# Fitting a nanobody to a MaoC-like protein

The target is a MaoC-like domain-containing protein from Chloroflexota, possibly one domain of a longer chain. The binder is a 122-residue nanobody, numbered sequentially rather than by an antibody scheme.

Target sequence: MTTDAFAGQRYFEDVALGDEFVENQQPTTEHVLEFLASGQGPSGGGPGGGRFSDASEAKRQGLERPIVPGTMSTAMITRIVTDWMGPLGRIVSLDVSFRRPVLHNDALRCLAVVTDAGDDALEAGGPAIVRLDLALENDRGERPVQGTAEVELPRRT

Starting nanobody: QVQLQESGGGLVQAGGSLRLSCAVSGSSLSNYDTGWYRQAPGKQREFVASIEKDGSTDYRDSVKGRFTISRDNAKNTVYLQMNSLKPEDTAVYYCNALKTTDGGFEEFFAYWGQGTQVTVSS

Co-folded model of the target and the binder:
């Protein structure tokens, strides 16, 4: 019986300490407005304005553009991890810290590095878990979102 | 209301040092995440360094090892120590204070100083 590998699937044996990857993301104004509209439900219309949709209010608050909600930023980081790990992987934990606002249309780079390839825990009889440090970096040099993830990956062997 | 006043800019030769100060009035510095930004003529304002309420710091890669951000909550002041200065560091430097709240629809207030000029000659 041959081992069936999913296309785009990452296996525990594929990961090494210090491995890095980068993915680009851009939360457009349209994406944010759609996100807010879905979260408003039948009782609302569109977004209520303010810091998430109103450029004048954002400027009054000292921001160049309206902000991306923190829950949307968490979804972006989650997706980048799930895309990296593939469909048979599982996020065991995800911790996210919001340091600065993410603005509409920010060009973001998700930076990731493997900080623990999981060999010690696996040798001790634990699951095949890899640890990642994550950041979203914008073109101004800020890292408005930082986080860590633990991901369980399937074994080839 | 919250006001930020930068000082300590000036003209310095390459390889030299400057220390910028940002005095905060109208509120306690301990309530804010703070940082330094800079803008050279014709360029977008760019991040330099930040120090959070909890003391954690972050730096633009091009200044790591040369610049140090610190804060003194008792003096209500944020500092940027700039060593090994290069002509490329020439810019107006701005202090920034950011107040956030919890939750997914957080309110962000950003307060800015008027800036202080740093000029590094070769």
């Amino acid at each position: 019986m041959t081992t069936d590998a999913f296309a785009g699937q990452r296996y525990f044996e594929d990961v090494a300490l210090g491995d890095e990857f980068v993915e680009n993301q851009q939360p457009t104004t349209e994406h944010v407005l759609e996100f807010l509209a879905s979260g408003q439900g039948p009782s609302g219309g569109g977004p209520g304005g303010g810091r998430f949709s109103d450029a004048s209010e954002a400027k009054r608050q000292g921001l160049e553009r309206p902000i991306v909600p923190g829950t949307m930023s968490t979804a972006m980081i989650t997706r980048i991890v799930t895309d990296w790990m593939g469909p048979l992987g599982r996020i065991v934990s995800l911790d996210v810290s919001f340091r600065r606002p993410v603005l509409h249309n920010d060009a973001l780079r998700c930076l990731a590095v493997v900080t623990d390839a999981g060999d010690d825990a696996l040798e001790a009889g634990g699951p095949a878990i890899v640890r990642l440090d994550l950041a979203l970096e914008n073109d101004r040099g800020e890292r408005p979102v930082q986080g860590t993830a633990e991901v369980e990956l399937p074994r080839r062997t | 209301q919250v006001q930020l006043q930068e000082s300590g800019g000036g003209l310095v030769q390459a390889g030299g040092s400057l220390r910028l100060s940002c005095a905060v009035s109208g509120s306690s510095l301990s309530n804010y995440d703070t940082g330094w930004y800079r803008q050279a003529p014709g360029k977008q304002r760019e991040f330099v360094a930040s120090i959070e309420k909890d003391g954690s710091t972050d730096y633009r890669d091009s200044v790591k090892g040369r610049f140090t951000i610190s804060r003194d909550n008792a003096k209500n002041t944020v500092y940027l120590q700039m060593n090994s200065l290069k002509p490329e560091d020439t810019a107006v430097y701005y202090c920034n204070a950011l107040k956030t709240t919890d939750g997914g629809f957080e309110e962000f207030f950003a307060y800015w100083g008027q800036g202080t000029q740093v000029t590094v000659s070769s």

The site consists mostly of loops. The binder's CDR3 meets target Arg51, Phe52, Gln61, Gly62, Arg100 and Pro101, CDR1 and CDR2 reach target Arg99 and Arg100, and the framework lies against target Arg140 to Glu142.

Every structure and effect on binding here is a model's estimate, and none has been measured. Each round alters the incumbent, the best design so far.

## CDR3 and the target's Phe52 and Gly70

Round 1 combines D33N, S50Y, F105W and E106A, and is predicted to be tolerated, with no net gain. Binder Phe105 rests only on target Phe52, whereas tryptophan also reaches Phe35, Pro42 and Pro69 and forms a backbone hydrogen bond with Gly70. Binder Ala106 gives up a hydrogen bond to target Arg51, so gains and losses may cancel. The starting design stays.

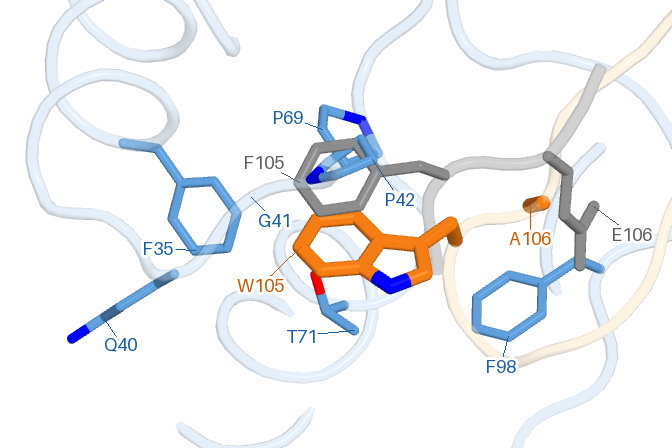
F105W and E106A near target Phe35, Pro42, Pro69 and Phe98, with old side chains gray, new ones orange and target residues blue. Dashes in these pictures mark polar contacts in a single prediction; the text goes by what most predictions agree on, which may be fewer bonds.

Round 2 tries D33E, S50V, G104L and F108Y, and the predicted effect is strongly negative. Binder Phe108 had rested on target Pro101, but the variant cannot be placed reliably, leaving the cause unknown.

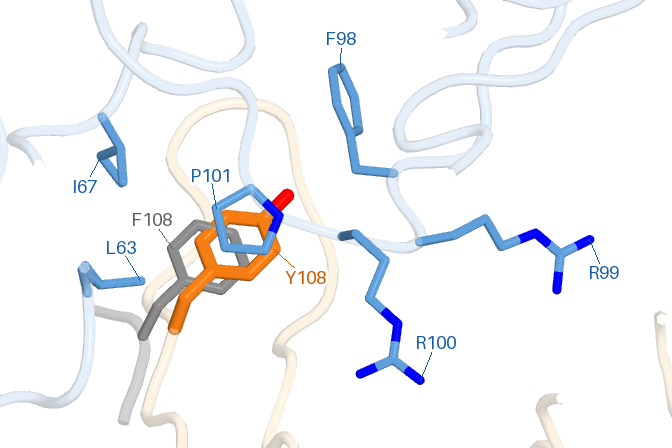
F108Y among target Leu63, Ile67, Arg100 and Pro101.

In round 3, D58S, L98Y, F105N and F108L are expected to hurt. Three hydrophobic side chains that touched target Phe52, Arg100 or Pro101 are replaced together, and no dependable pose shows which matters.

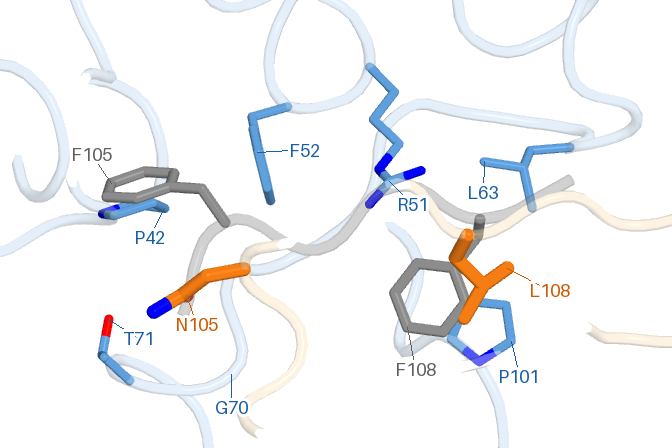
F105N and F108L with target Phe52, Leu63 and Pro101.

Round 4 makes F105G alone, which is predicted to strengthen binding. The ring's contact with target Phe52 gives way to a backbone hydrogen bond with target Gly70, while binder Trp112 loses its bond to target Gly62. Glycine may let the loop settle more comfortably, although Trp105 reached Gly70 too. This design becomes the incumbent.

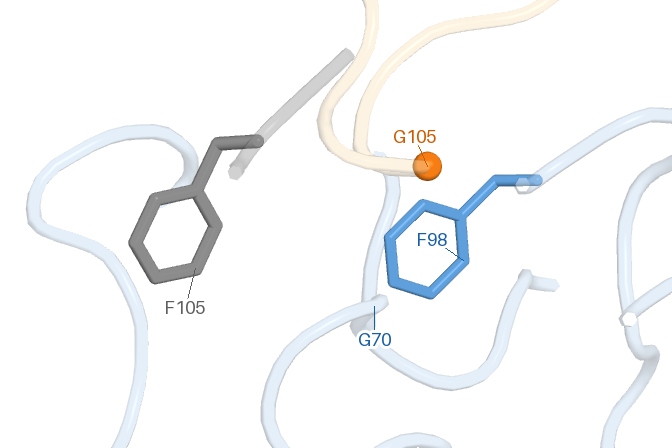
F105G near target Gly70 and Phe98, with the old binder laid onto the new pose.

## Around the target's Arg99 and Arg100

Round 5 brings D33Y, E52Y, G103L and E107D, computed to be highly unfavorable. Binder Tyr52 hydrogen-bonds to the backbone of target Arg99 but cannot replace glutamate's salt bridge with target Arg100. New salt bridges from binder Asp58 and Asp107 apparently fail to compensate.

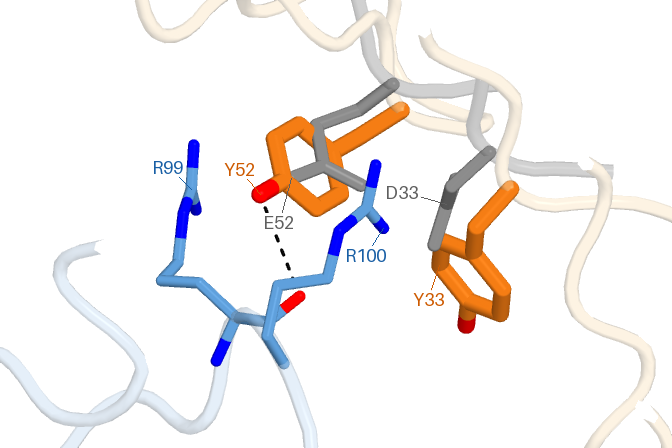
E52Y and D33Y beside target Arg99 and Arg100.

D33W, G103V, E106I and F108W, in round 6, are predicted to be very damaging. Binder Trp108 adds contact with target Arg99, but Ile106 loses target Pro42 and the hydrogen bond to Arg51. The bond to target Gly70 also goes, suggesting that the bulkier residues displace the loop.

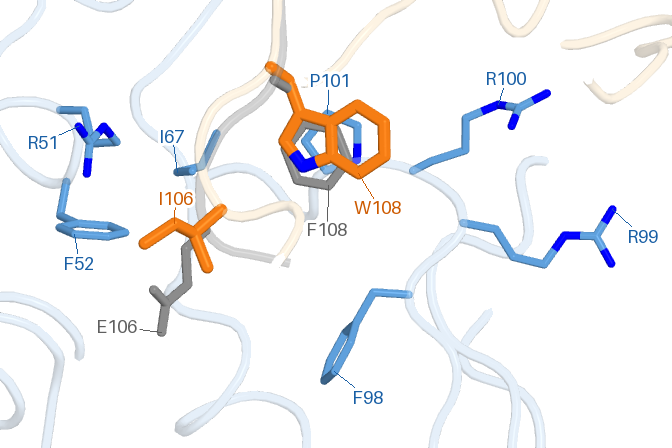
F108W and E106I with target Arg51, Phe52, Arg99 and Pro101.

Round 7 introduces T100R, T101V, G103K and F109Y, and the predicted effect is positive. Where threonine made no steady contact, binder Arg100 lies against target Arg99 despite their like charges. Binder Glu107 gains a salt bridge with target Arg51, and Tyr109 keeps the contact with target Gln61. No single change can be credited, and all four carry forward.

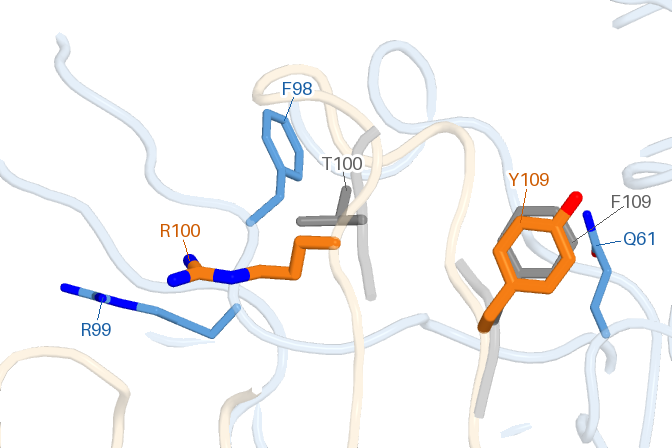
T100R and F109Y with target Gln61, Phe98 and Arg99.

Round 8 tests G104W, and predicted binding is essentially unchanged. Like glycine, tryptophan only grazes target Gly70 and Phe98, so its large ring finds little to bury against. The incumbent stays.

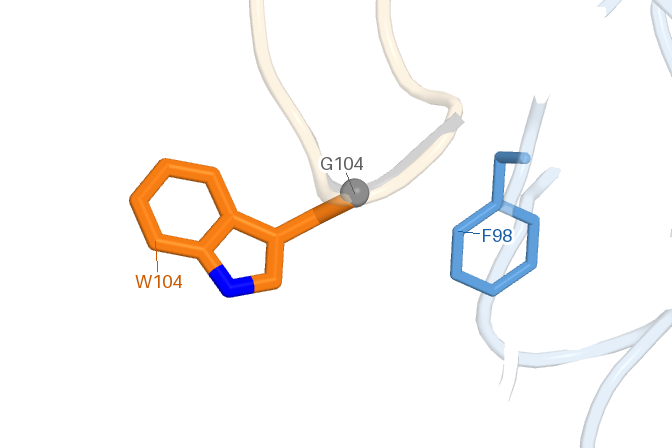
G104W near target Phe98.

Round 9, with R100I, G105M, F108T and A110L, is predicted to weaken binding. Binder Met105 now lies along target Phe98 to Pro101, but Thr108 loses the ring's packing on target Arg100 and Pro101, and Ile100 only brushes target Arg99. Methionine may be a poor substitute for the ring there.

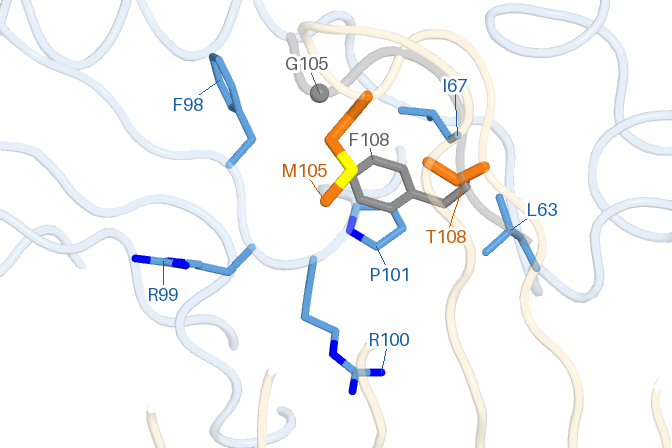
G105M and F108T with target Phe98, Arg99, Arg100 and Pro101.

For round 10, D33F, L98I, R100Y and F108L are expected to hurt badly. Binder Tyr100 gains packing and a hydrogen bond to the backbone of target Arg100. However, Leu108 no longer packs against that arginine, binder Glu107 loses its salt bridge, and framework Gln44 lets go of target Asp139 and Arg140. Local gains seem to come at the expense of the wider fit.

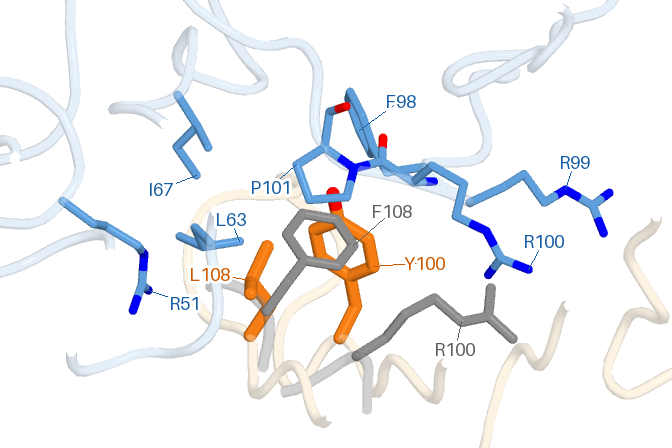
F108L and R100Y with target Leu63, Arg99, Arg100 and Pro101.

## CDR3 across the target's Arg51, Gln61 and Pro101

Round 11 combines S50V, G104W, E106Q and A110S, and is predicted to be advantageous. Binder Gln106 keeps glutamate's contacts with target Pro42, Arg51 and Phe52, Ser110 keeps the backbone bond to target Gln61, and Val50 makes no steady contact. The contacts do not explain the gain, and G104W alone was neutral. All four changes join the incumbent.

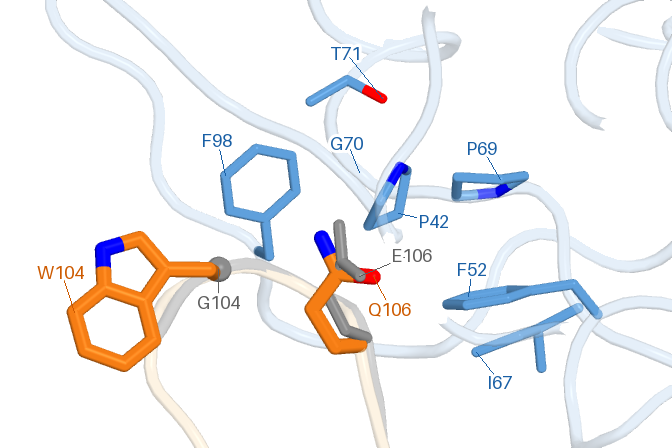
E106Q and G104W with target Pro42, Phe52, Gly70 and Phe98.

Round 12 applies D33F, G105N, F108G and S110R, computed to be strongly unfavorable. No trustworthy pose emerges. Stripping away the binder ring that covers target Ile67, Arg100 and Pro101 is one plausible cause.

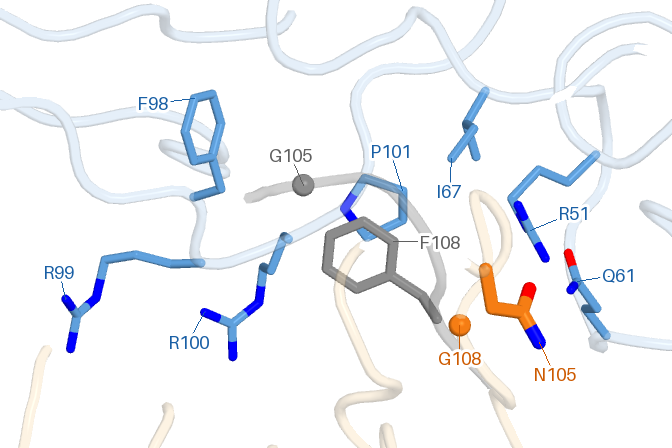
F108G and G105N near target Ile67, Arg100 and Pro101, with the variant laid onto the earlier design's pose.

In round 13, V50I, G105D, F108Y and S110F are predicted to weaken binding greatly. Binder Tyr108 keeps the ring's partners, and Phe110 adds target Leu63 and Pro101. Meanwhile binder Leu98 loses target Pro101 and Gln106 loses target Phe52, perhaps because the loop shifts.

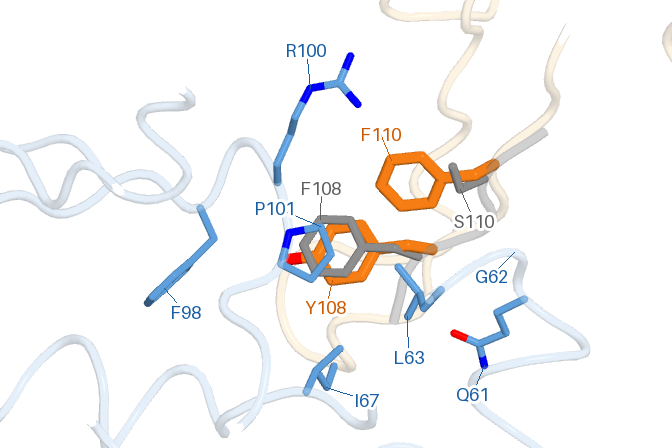
F108Y and S110F with target Gln61, Leu63, Ile67 and Pro101.

The predicted effect of round 14, with D33Q, V50I, L98F and Y109D, is sharply negative. Binder Leu98 had packed against target Arg100 and Pro101, and Tyr109 against target Gln61. Either contact could suffer, but the pose is too uncertain to tell.

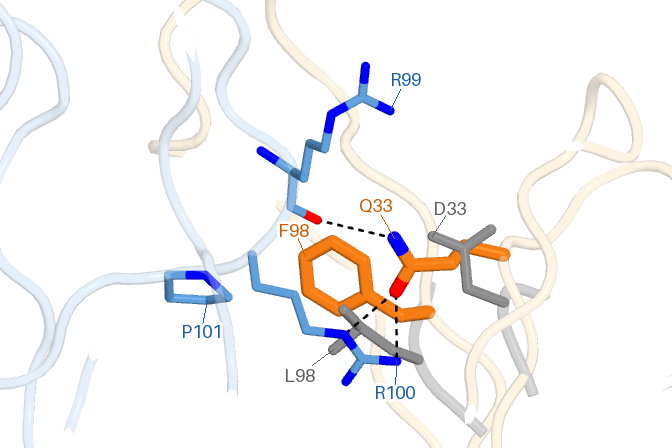
L98F and D33Q beside target Arg99, Arg100 and Pro101.

Round 15 tries D33Y, V50I, K103Y and Q106V, which are expected to do considerable harm. Binder Val106 keeps target Arg51 and Phe52 but loses Pro42, and binder Arg100 trades packing on target Arg99 for a bond to the Phe98 backbone. These modest shifts hardly explain so large a drop.

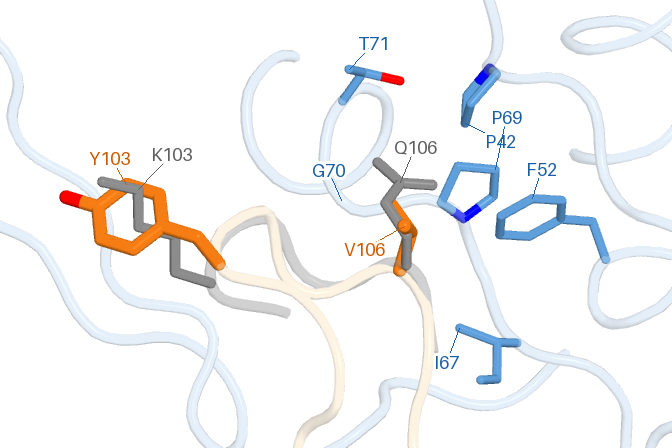
Q106V and K103Y with target Pro42, Phe52 and Pro69.

Round 16 makes K103R, predicted to be tolerated without benefit. Both side chains are positive and scarcely reach target Phe98, so the incumbent keeps lysine.

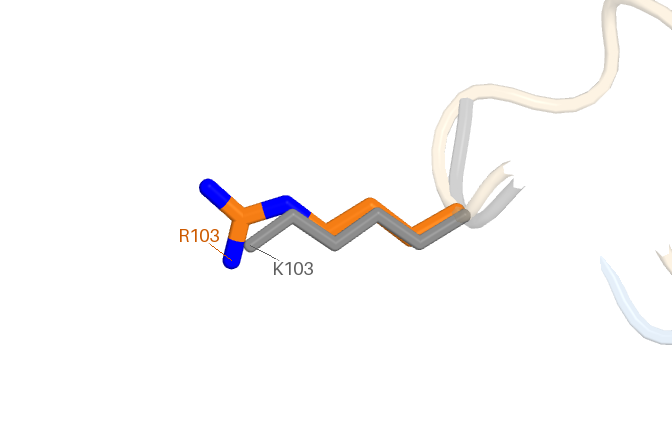
K103R, with no target residue close enough to be drawn.

F108M, alone in round 17, is computed to be unfavorable. Methionine keeps target Arg100 and Pro101, adds Phe98 and a backbone bond to Gln61, but loses Ile67. A flat, rigid ring probably fills this patch better than a flexible chain, even one with more partners.

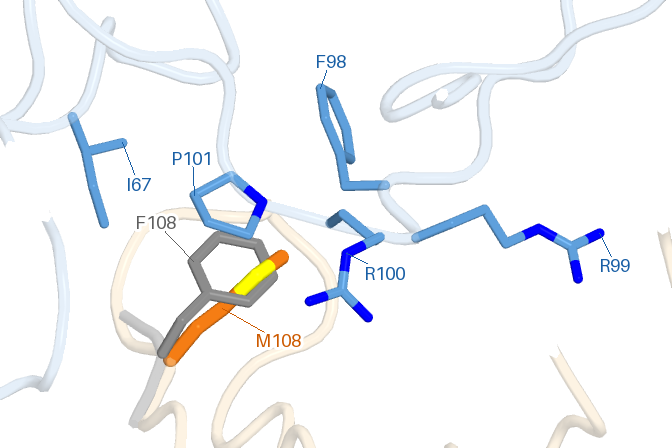
F108M among target Ile67, Phe98, Arg100 and Pro101.

Round 18 combines K99E, W104G, Q106E and S110M, and the predicted effect is neutral. Binder Met110 keeps the backbone bond to target Gln61 and reaches Leu63 and Pro101, while binder Leu98 loses that proline and Glu106 loses target Pro42. The exchanges appear to balance, and the incumbent stands.

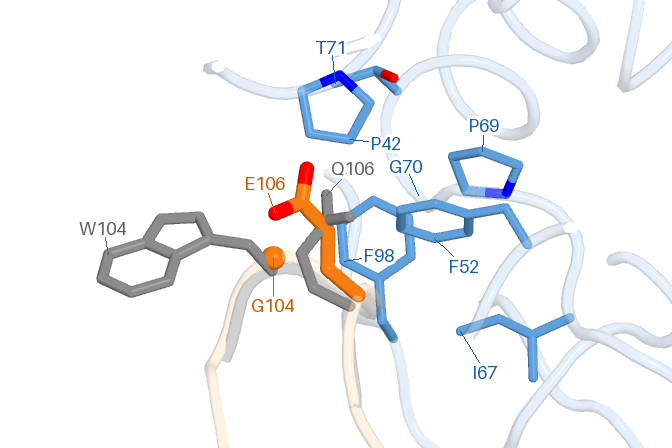
Q106E and W104G with target Pro42, Phe52, Gly70 and Phe98.

## The whole interface

The best design comes from round 11 and is predicted to bind far better than the start, with a confidently modelled interface. It carries S50V, T100R, T101V, G103K, G104W, F105G, E106Q, F109Y and A110S.

Final nanobody: QVQLQESGGGLVQAGGSLRLSCAVSGSSLSNYDTGWYRQAPGKQREFVAVIEKDGSTDYRDSVKGRFTISRDNAKNTVYLQMNSLKPEDTAVYYCNALKRVDKWGQEFYSYWGQGTQVTVSS

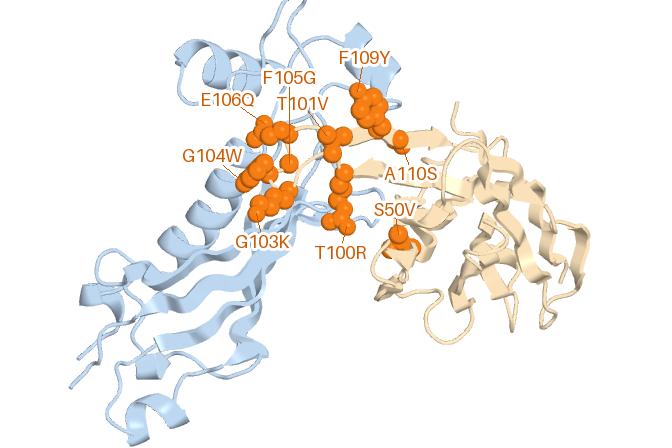
The final complex, with the target pale blue, the binder pale orange and side chains that differ from the start as orange spheres.

The predictions favor hydrophobic cover over target Ile67, Arg100 and Pro101, supplied by binder Phe108 and Leu98. Every variant replacing either fares worse, although only F108M isolates the effect. They also favor acidic binder residues facing arginines, with Glu52 at target Arg99 and Glu107 at target Arg51. Binder Tyr37, Gln44 and Phe47, never varied, hold target Asp139 to Glu142.

Within CDR3, the predictions prefer glycine to phenylalanine at 105, and suit glutamine or glutamate at 106 and an aromatic ring at 109. Binder position 110 grips target Gln61 through its backbone and accepts alanine, serine or methionine, while 103 and 104 have some latitude.

Aromatic residues at binder position 33, isoleucine at 50 and branched hydrophobic residues at 106 appear only in designs predicted to be much weaker. They are best avoided, though each always came with other changes. Above all, the predictions discourage adding contacts at the cost of the existing packing and salt bridges.